# Mutations in a minibinder against a Parcubacteria group ribonuclease

The target is a ribonuclease from the Parcubacteria group.

Target sequence: MYQVREALLPVSNGMKYLIGIDEAGRGPLAGPVSVGAVIVERDFDFARVAGIKDSKMLTAAARDEWYERLETLREEGSLRFAVGFSSAKVIDKRGIVPAIFSALKRALVQLKANPGECEVRLDGSLKAPAAFIRQTTIIRGDQTEPIISLAAIAAKVERDRLMMRLARKYPEYGFEQHKGYPTRAHRDAVRLRGVSEIHRVSYCQTLLSGLNTV

Starting binder sequence: RKITKKQLEKILDLALMYASTYQIKDIIKKIKELYEKYDDKEELAKEIAKYIFGEPDEDFIEEMLDVLSK

A model of the two together, with the target as the first chain:
């Protein structure tokens, strides 16, 4: 029996909107972290996004197709979405958890989300500001909650596109392939060339401490 | 006063790290507009932050002031 299973949890009485939230880019050595946020009215028909929960295994092309569907739904007025970013410098200054929270707040401000009207569902270990008293954090929520799955698409696609732009400015690191993640190629580039202005220096300390050991 | 190409590139290097893909063209237009309107660096940084984030953003303003001071 097929169903849009993880959207079956009813929105709480008195809440007009449902928000899904997920982040991308916690692990990279370079570039910002992103947080996607998607808002719908409480009676949004999730059959319209059937199949979204399979999205974690997608190719980049398939993720772009889902992102186009998000844009179409936004243009129709069926949903809104936003992505907030926090830079590598903010991550180094404040740590990854506060940086994610800042990006999350930026996304919610862009949505113009009124806490009194919104129920929030978040992936993994994420938390929204305390003013959103109706919030639930869901382990593997990007696989079980369609609204979180949509937020994951937004966060990932927009971060990947930003990393493609940064690859043009910093061509020596291979960002177009690894999006800043700590692949062998990226680690080797950091050992050889040091960090760029968009590297998370705090993540690169072991690589940098070995820079002169040869 | 009009923004130079070099000044625009410095401002965009930071601003586009925070911009969603659907905002890029509008951000370029807005930065040129704000630069012509505001001579004061702190006011300019605050207005750029307000445009990008919908409110003042102290970490971004601090980063942008650093860019504008070079």
């Amino acid at each position: 029996m097929y169903q849009v299973r993880e959207a079956l949890l009813p929105v709480s009485n008195g809440m007009k909107y449902l928000i899904g939230i997920d982040e991308a880019g916690r692990g990279p050595l370079a570039g910002p972290v992103s947080v996607g946020a998607v808002i719908v009215e409480r009676d949004f028909d999730f059959a319209r996004v059937a199949g979204i929960k399979d999205s974690k295994m997608l190719t980049a092309a398939a993720r772009d197709e889902w992102y186009e569907r998000l844009e179409t739904l936004r243009e129709e007025g069926s949903l809104r979405f936003a992505v907030g970013f926090s830079s590598a410098k903010v991550i180094d200054k404040r740590g990854i958890v506060p940086a994610i929270f800042s990006a999350l707040k930026r996304a919610l401000v862009q949505l113009k989300a009124n806490p009194g009207e919104c129920e929030v569902r978040l992936d993994g270990s994420l938390k929204a500001p305390a003013a959103f008293i109706r919030q639930t954090t869901i382990i593997r929520g990007d696989q079980t909650e369609p609204i979180i799955s949509l937020a994951a698409i937004a966060a990932k696609v927009e971060r990947d596109r930003l990393m493609m732009r940064l690859a043009r400015k910093y061509p020596e690191y291979g960002f177009e392939q690894h999006k800043g993640y700590p692949t062998r190629a990226h680690r080797d580039a950091v050992r050889l060339r040091g960090v760029s202005e968009i590297h998370r220096v705090s993540y690169c300390q072991t690589l940098l401490s070995g820079l002169n050991t040869v | 006063r009009k923004i130079t190409k070099k000044q625009l590139e410095k401002i965009l290097d930071l601003a586009l790290m925070y911009a969603s893909t659907y905002q890029i063209k509008d951000i370029i237009k807005k930065i040129k507009e704000l630069y012509e309107k505001y001579d004061d660096k702190e006011e300019l940084a605050k207005e750029i932050a307000k445009y990008i984030f919908g409110e003042p953003d102290e970490d971004f303003i601090e980063e942008m002031l650093d860019v504008l001071s070079k």

All structures and outcomes described here are computational predictions, not measurements, and real binding may differ.

## Round 1: Y18→P and F53→A

Binder Y18, in helix 1, lies against target F85 and R106 and hydrogen-bonds to S87. Binder F53, in helix 3, also rests on R106. The predicted interaction suffers when both are replaced, and the starting design remains the running best.

The variant cannot be placed reliably on the target. Losing the aromatic rings probably removes useful packing, and proline may also distort the helix.

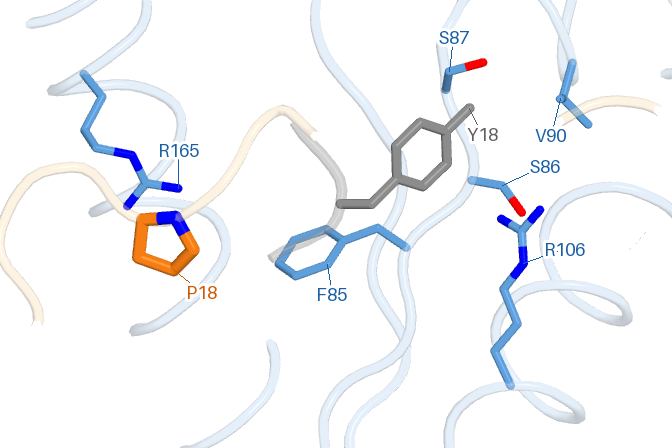
Y18→P is overlaid on the earlier design's pose near target F85, S87 and R106, with the old side chain gray, the new one orange and target residues blue. These views use one predicted model apiece and draw its polar contacts as dashes; the text follows the consensus of the predictions, so the two can differ.

## Round 2: I24→V

Binder I24, in helix 2, has no consistent contact with the target. Shortening it to valine is predicted to make the design bind far better, and the variant becomes the running best.

V24 only grazes target R165, but other contacts appear: binder M17 meets target L166, the A19 backbone hydrogen-bonds to R165, and S20 meets E158. The smaller side chain may let this neighboring stretch settle against the target.

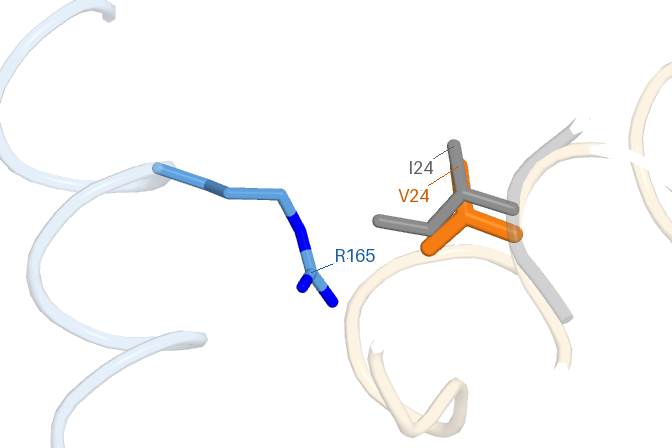
I24→V is shown beside target R165.

## Round 3: Y18→M, A19→G and F53→H

Binder Y18 touches target F85, S87 and R106, loop residue A19 bonds through its backbone to R165, and F53 leans on R106. The variant is expected to lose much affinity and is set aside.

The binder shifts. M18 contacts target S87 and R106, G19 makes a backbone-to-backbone hydrogen bond with F85, and H53 hydrogen-bonds to R106. However, the backbone bonds from binder L16 to target R165 and from T21 to E158 disappear. The new contacts apparently fail to compensate for the earlier arrangement.

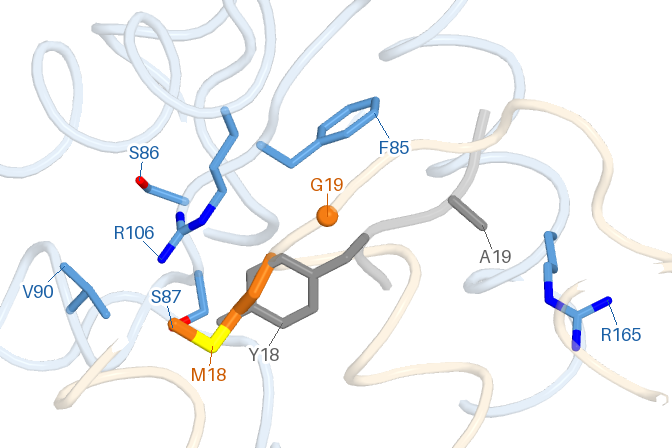
Y18→M and A19→G are shown with target F85, S87, R106 and R165.

## Round 4: Y22→E and F53→Y

Binder Y22, in helix 2, sits against target F81 and hydrogen-bonds to Q110 and the V83 backbone, while binder F53 contacts R106. Modelled binding is far looser than for the running best, which is retained.

No dependable binding orientation emerges. Glutamate probably cannot replace the ring and reach of Y22, although the added hydroxyl at position 53 may also contribute.

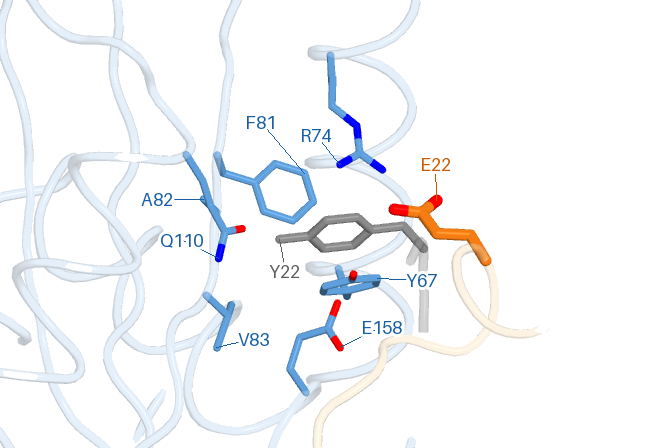
Y22→E is shown with target F81, V83 and Q110.

## Round 5: M17→F

Binder M17, in helix 1, makes a hydrophobic contact with target L166. The computed interaction suffers greatly with phenylalanine here, so methionine stays.

The variant's position on the target is uncertain. Since both residues are hydrophobic, shape is the likely problem: a broad, rigid ring may not fit where an aliphatic chain does.

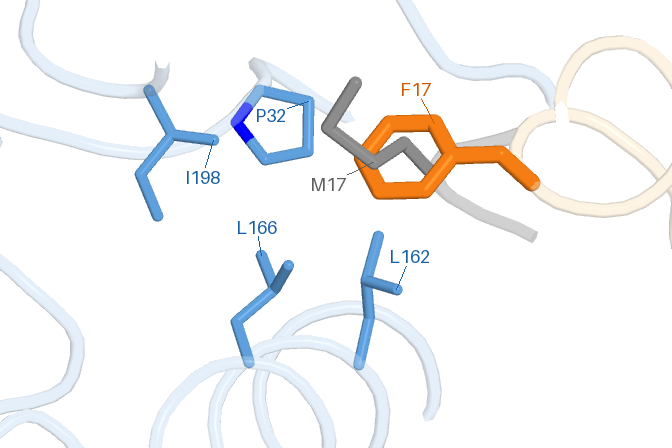
M17→F is shown among target P32, L162, L166 and I198.

## Round 6: L16→Y, Y18→G and F53→A

The backbone of binder L16, in helix 1, hydrogen-bonds to target R165. Binder Y18 covers F85, S87 and R106, and F53 adjoins R106. Together the mutations are predicted to make the design bind far worse, and none is kept.

The complex has no well-defined arrangement. As in round 1, the rings around target R106 are removed, and glycine may additionally loosen helix 1. The effect of L16→Y cannot be separated.

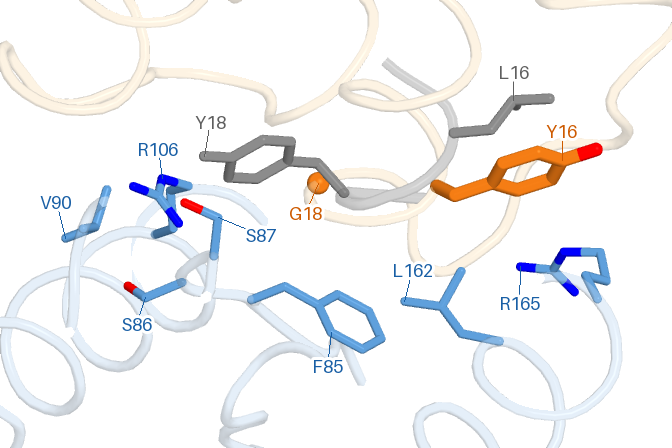
Y18→G and L16→Y are shown with target F85, S87, R106 and R165.

## Round 7: L16→I, A19→K and F53→D

Binder L16 and A19 hold target R165 through their backbones, and F53 lies along R106. The variant is expected to have much lower affinity than the running best and is discarded.

Its contacts cannot be assigned with confidence. Lysine may be crowded or repelled near R165, and aspartate, though opposite in charge to R106, lacks the packing surface of phenylalanine.

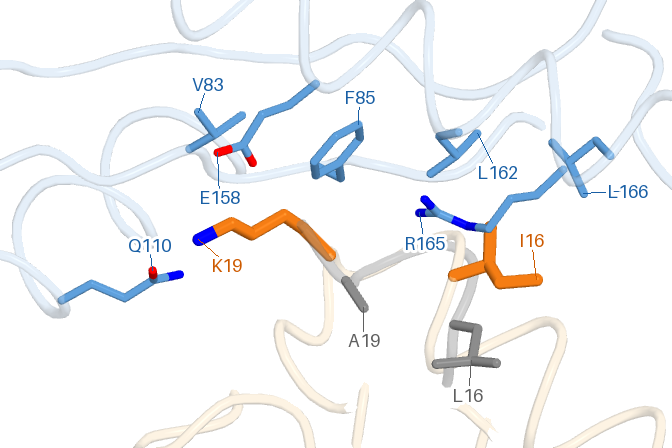
A19→K and L16→I are shown with target F85, E158, L162 and R165.

## Round 8: V24→I, I52→L and S69→K

Binder V24 brushes target R165, whereas I52 in helix 3 and S69 in helix 4 make no lasting target contact. Predicted binding is far looser, leaving the running best unchanged.

The variant finds no convincing placement. Reversing the mutation favored in round 2 is the likeliest cause, though the other mutations could affect the binder's fold.

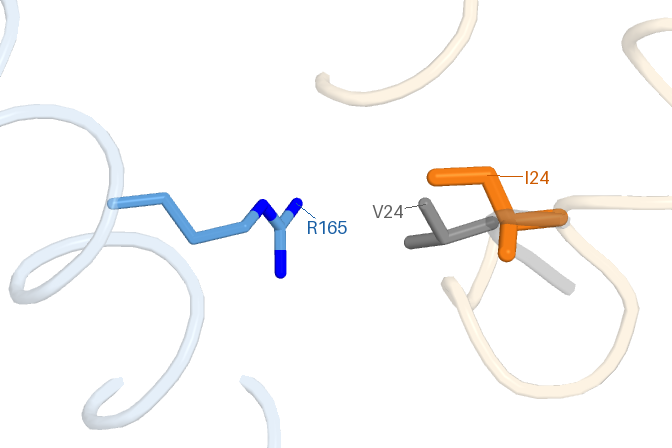
V24→I is shown beside target R165.

## Round 9: M17→I, T21→R and D59→E

Binder M17 touches target L166, and T21, in helix 2, hydrogen-bonds to E158 and R161. Binder D59, in helix 4, contacts V90 and forms a salt bridge with R94. The predicted interaction benefits, and all three mutations enter the running best.

I17 now meets target P32, and R21 hydrogen-bonds to Q110 in place of the threonine's partners. E59 keeps V90 and R94 while adding a salt bridge to R106 and a hydrogen bond to S102. Binder Y18 gains contact with target S86 and the S87 backbone, although D13 and S20 lose their packing against K169 and E158. The longer reach of glutamate plausibly helps, but no mutation is tested alone.

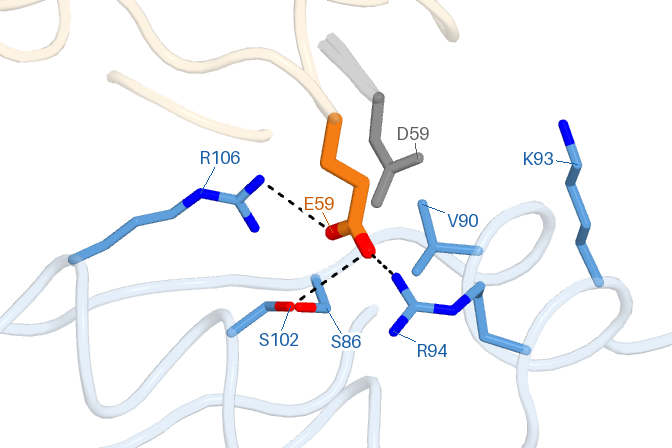
D59→E is shown with target V90, R94, S102 and R106.

## Round 10: I17→L, D57→N and E59→Q

Binder I17 contacts target P32, loop residue D57 forms a salt bridge with R106, and E59 pairs with R94 and R106. These mutations make the design bind far worse in the prediction and are dropped.

No reliable complex is obtained. Amides preserve the approximate size of the acids but remove their charge, so lost attraction to the arginines is a reasonable explanation. Altered branching at position 17 may matter too.

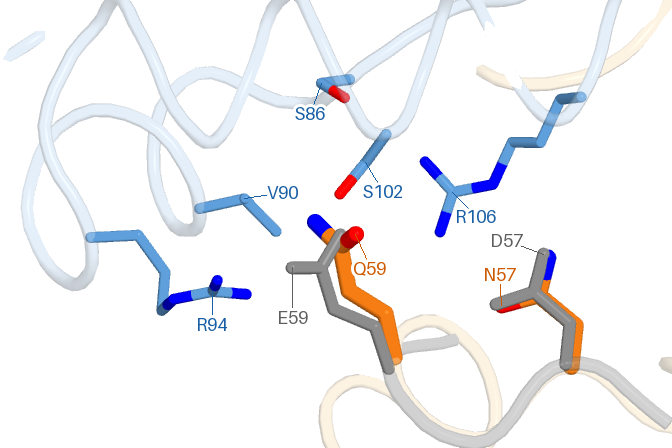
E59→Q and D57→N are overlaid on the earlier design's pose near target R94, S102 and R106.

## Round 11: S20→A

Binder S20, in the loop between helices 1 and 2, touches target F85. The alanine variant is expected to keep about the affinity of the running best and is not adopted.

A20 contacts target F85 and L162, and binder D13 regains packing against K169, but binder R21 comes close to the similarly charged target R74. These effects may offset each other, and the serine hydroxyl seems dispensable in this setting.

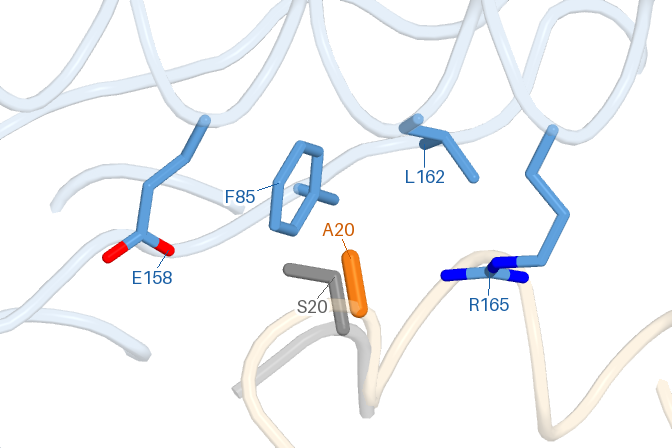
S20→A is shown with target F85, E158, L162 and R165.

## Round 12: Y18→D and F53→D

Binder Y18 spans target F85, S86, S87 and R106 and hydrogen-bonds to S87, while F53 also meets R106. Computed binding is far looser than for the running best, so both aromatic residues stay.

The binding geometry is unresolved. Negative charge near R106 appears to be a poor substitute for large rings, perhaps because aspartate covers little surface and is costly to remove from water.

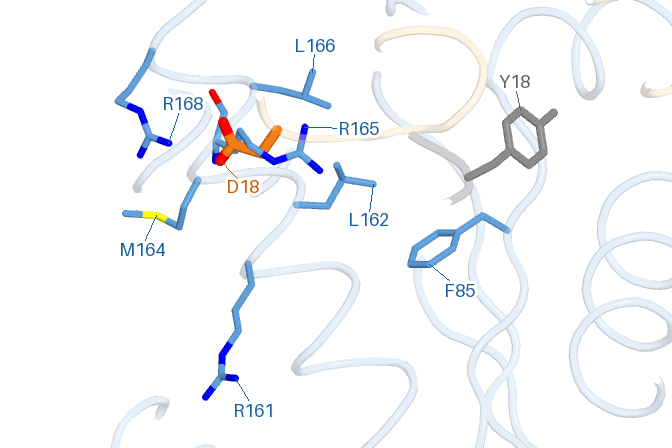
Y18→D is overlaid on the earlier design's pose, with target F85, R161, L162 and R165 drawn.

## Round 13: M64→V

Binder M64, in helix 4, has no persistent target contact. The modelled interaction is essentially unaffected by the mutation, and the running best keeps methionine.

V64 likewise makes no regular contact, which probably explains the tolerance. Neighboring binder E63 gains contact with target V90 without evident benefit.

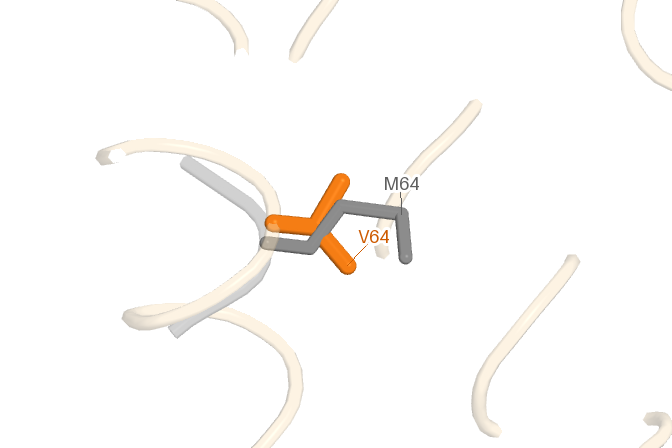
M64→V is shown with no target residue close enough to draw.

## Round 14: R21→T and K70→Q

Binder R21 touches and hydrogen-bonds to target Q110, while the C-terminal K70 has no stable partner on the target. The mutations are predicted to make the design bind better, and both join the running best.

T21 again hydrogen-bonds to target E158 through its backbone and side chain. Binder S20 regains packing against E158, and D13 against K169, while Q70 remains uninvolved. The restored threonine is the more plausible contributor, suggesting that round 9 improves despite T21→R, but the removal of a positive charge at position 70 could also help.

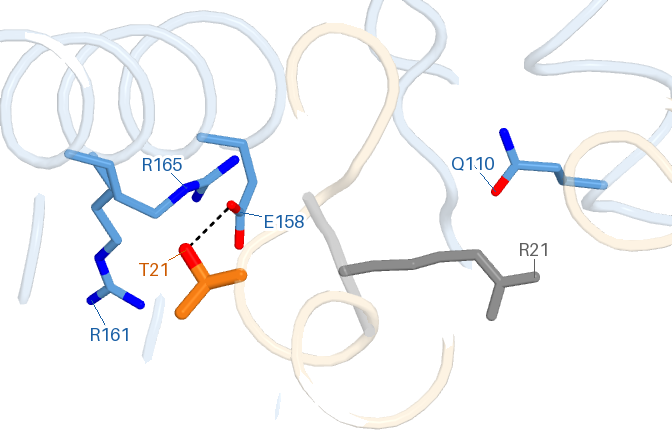
R21→T is shown with target Q110, E158, R161 and R165.

## Round 15: I17→M and V24→I

Binder I17 now nestles against target P32, S87 and L166, and V24 rests on R165. With the starting residues restored at both positions, the variant is expected to lose much affinity and is not carried forward.

M17 touches target L162 instead, and I24 has no sustained contact. Binder Y18 loses S86 and its bond to the S87 backbone, and A19 loses its bond to R165. This agrees with the preference for valine in round 2, while the contribution of position 17 remains uncertain.

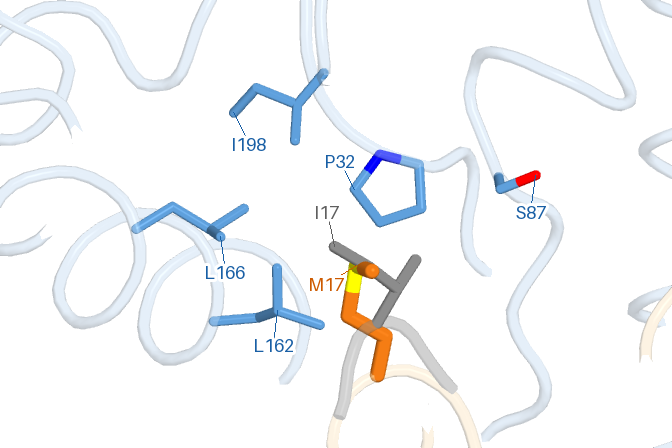
I17→M is shown with target P32, S87, L162 and L166.

## Final design: M17→I, I24→V, D59→E and K70→Q

The overall best is the round 14 design, which has a confidently modelled interface and is predicted to bind far better than the start.

Final binder sequence: RKITKKQLEKILDLALIYASTYQVKDIIKKIKELYEKYDDKEELAKEIAKYIFGEPDEEFIEEMLDVLSQ

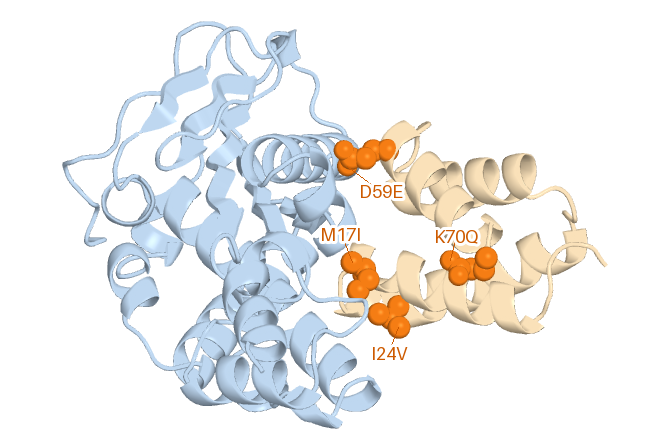
The final complex is shown with the target pale blue, the binder pale orange and side chains that differ from the start as orange spheres.

The predictions favor a close fit of binder residues 16 to 24 against the target. An aliphatic residue at 17, here isoleucine, meets target P32 and L166, and tyrosine at 18 covers F85 to S87 and R106. The backbones of binder L16 and A19 hydrogen-bond to target R165, and threonine at 21 bonds to E158. Valine at 24, beside R165, is the only improvement traced to a single mutation.

They also favor acidic side chains opposite the target's basic residues: binder D13 with K169, D57 with R106, E59 with R94 and R106, and E62 with K93. Phenylalanine at binder position 53 adds packing against R106.

The clearest things to avoid are phenylalanine at 17 and isoleucine at 24. Replacing binder Y18, Y22 or F53, or neutralizing D57 and E59, also accompanies weaker predicted binding, although that evidence comes only from combined mutations.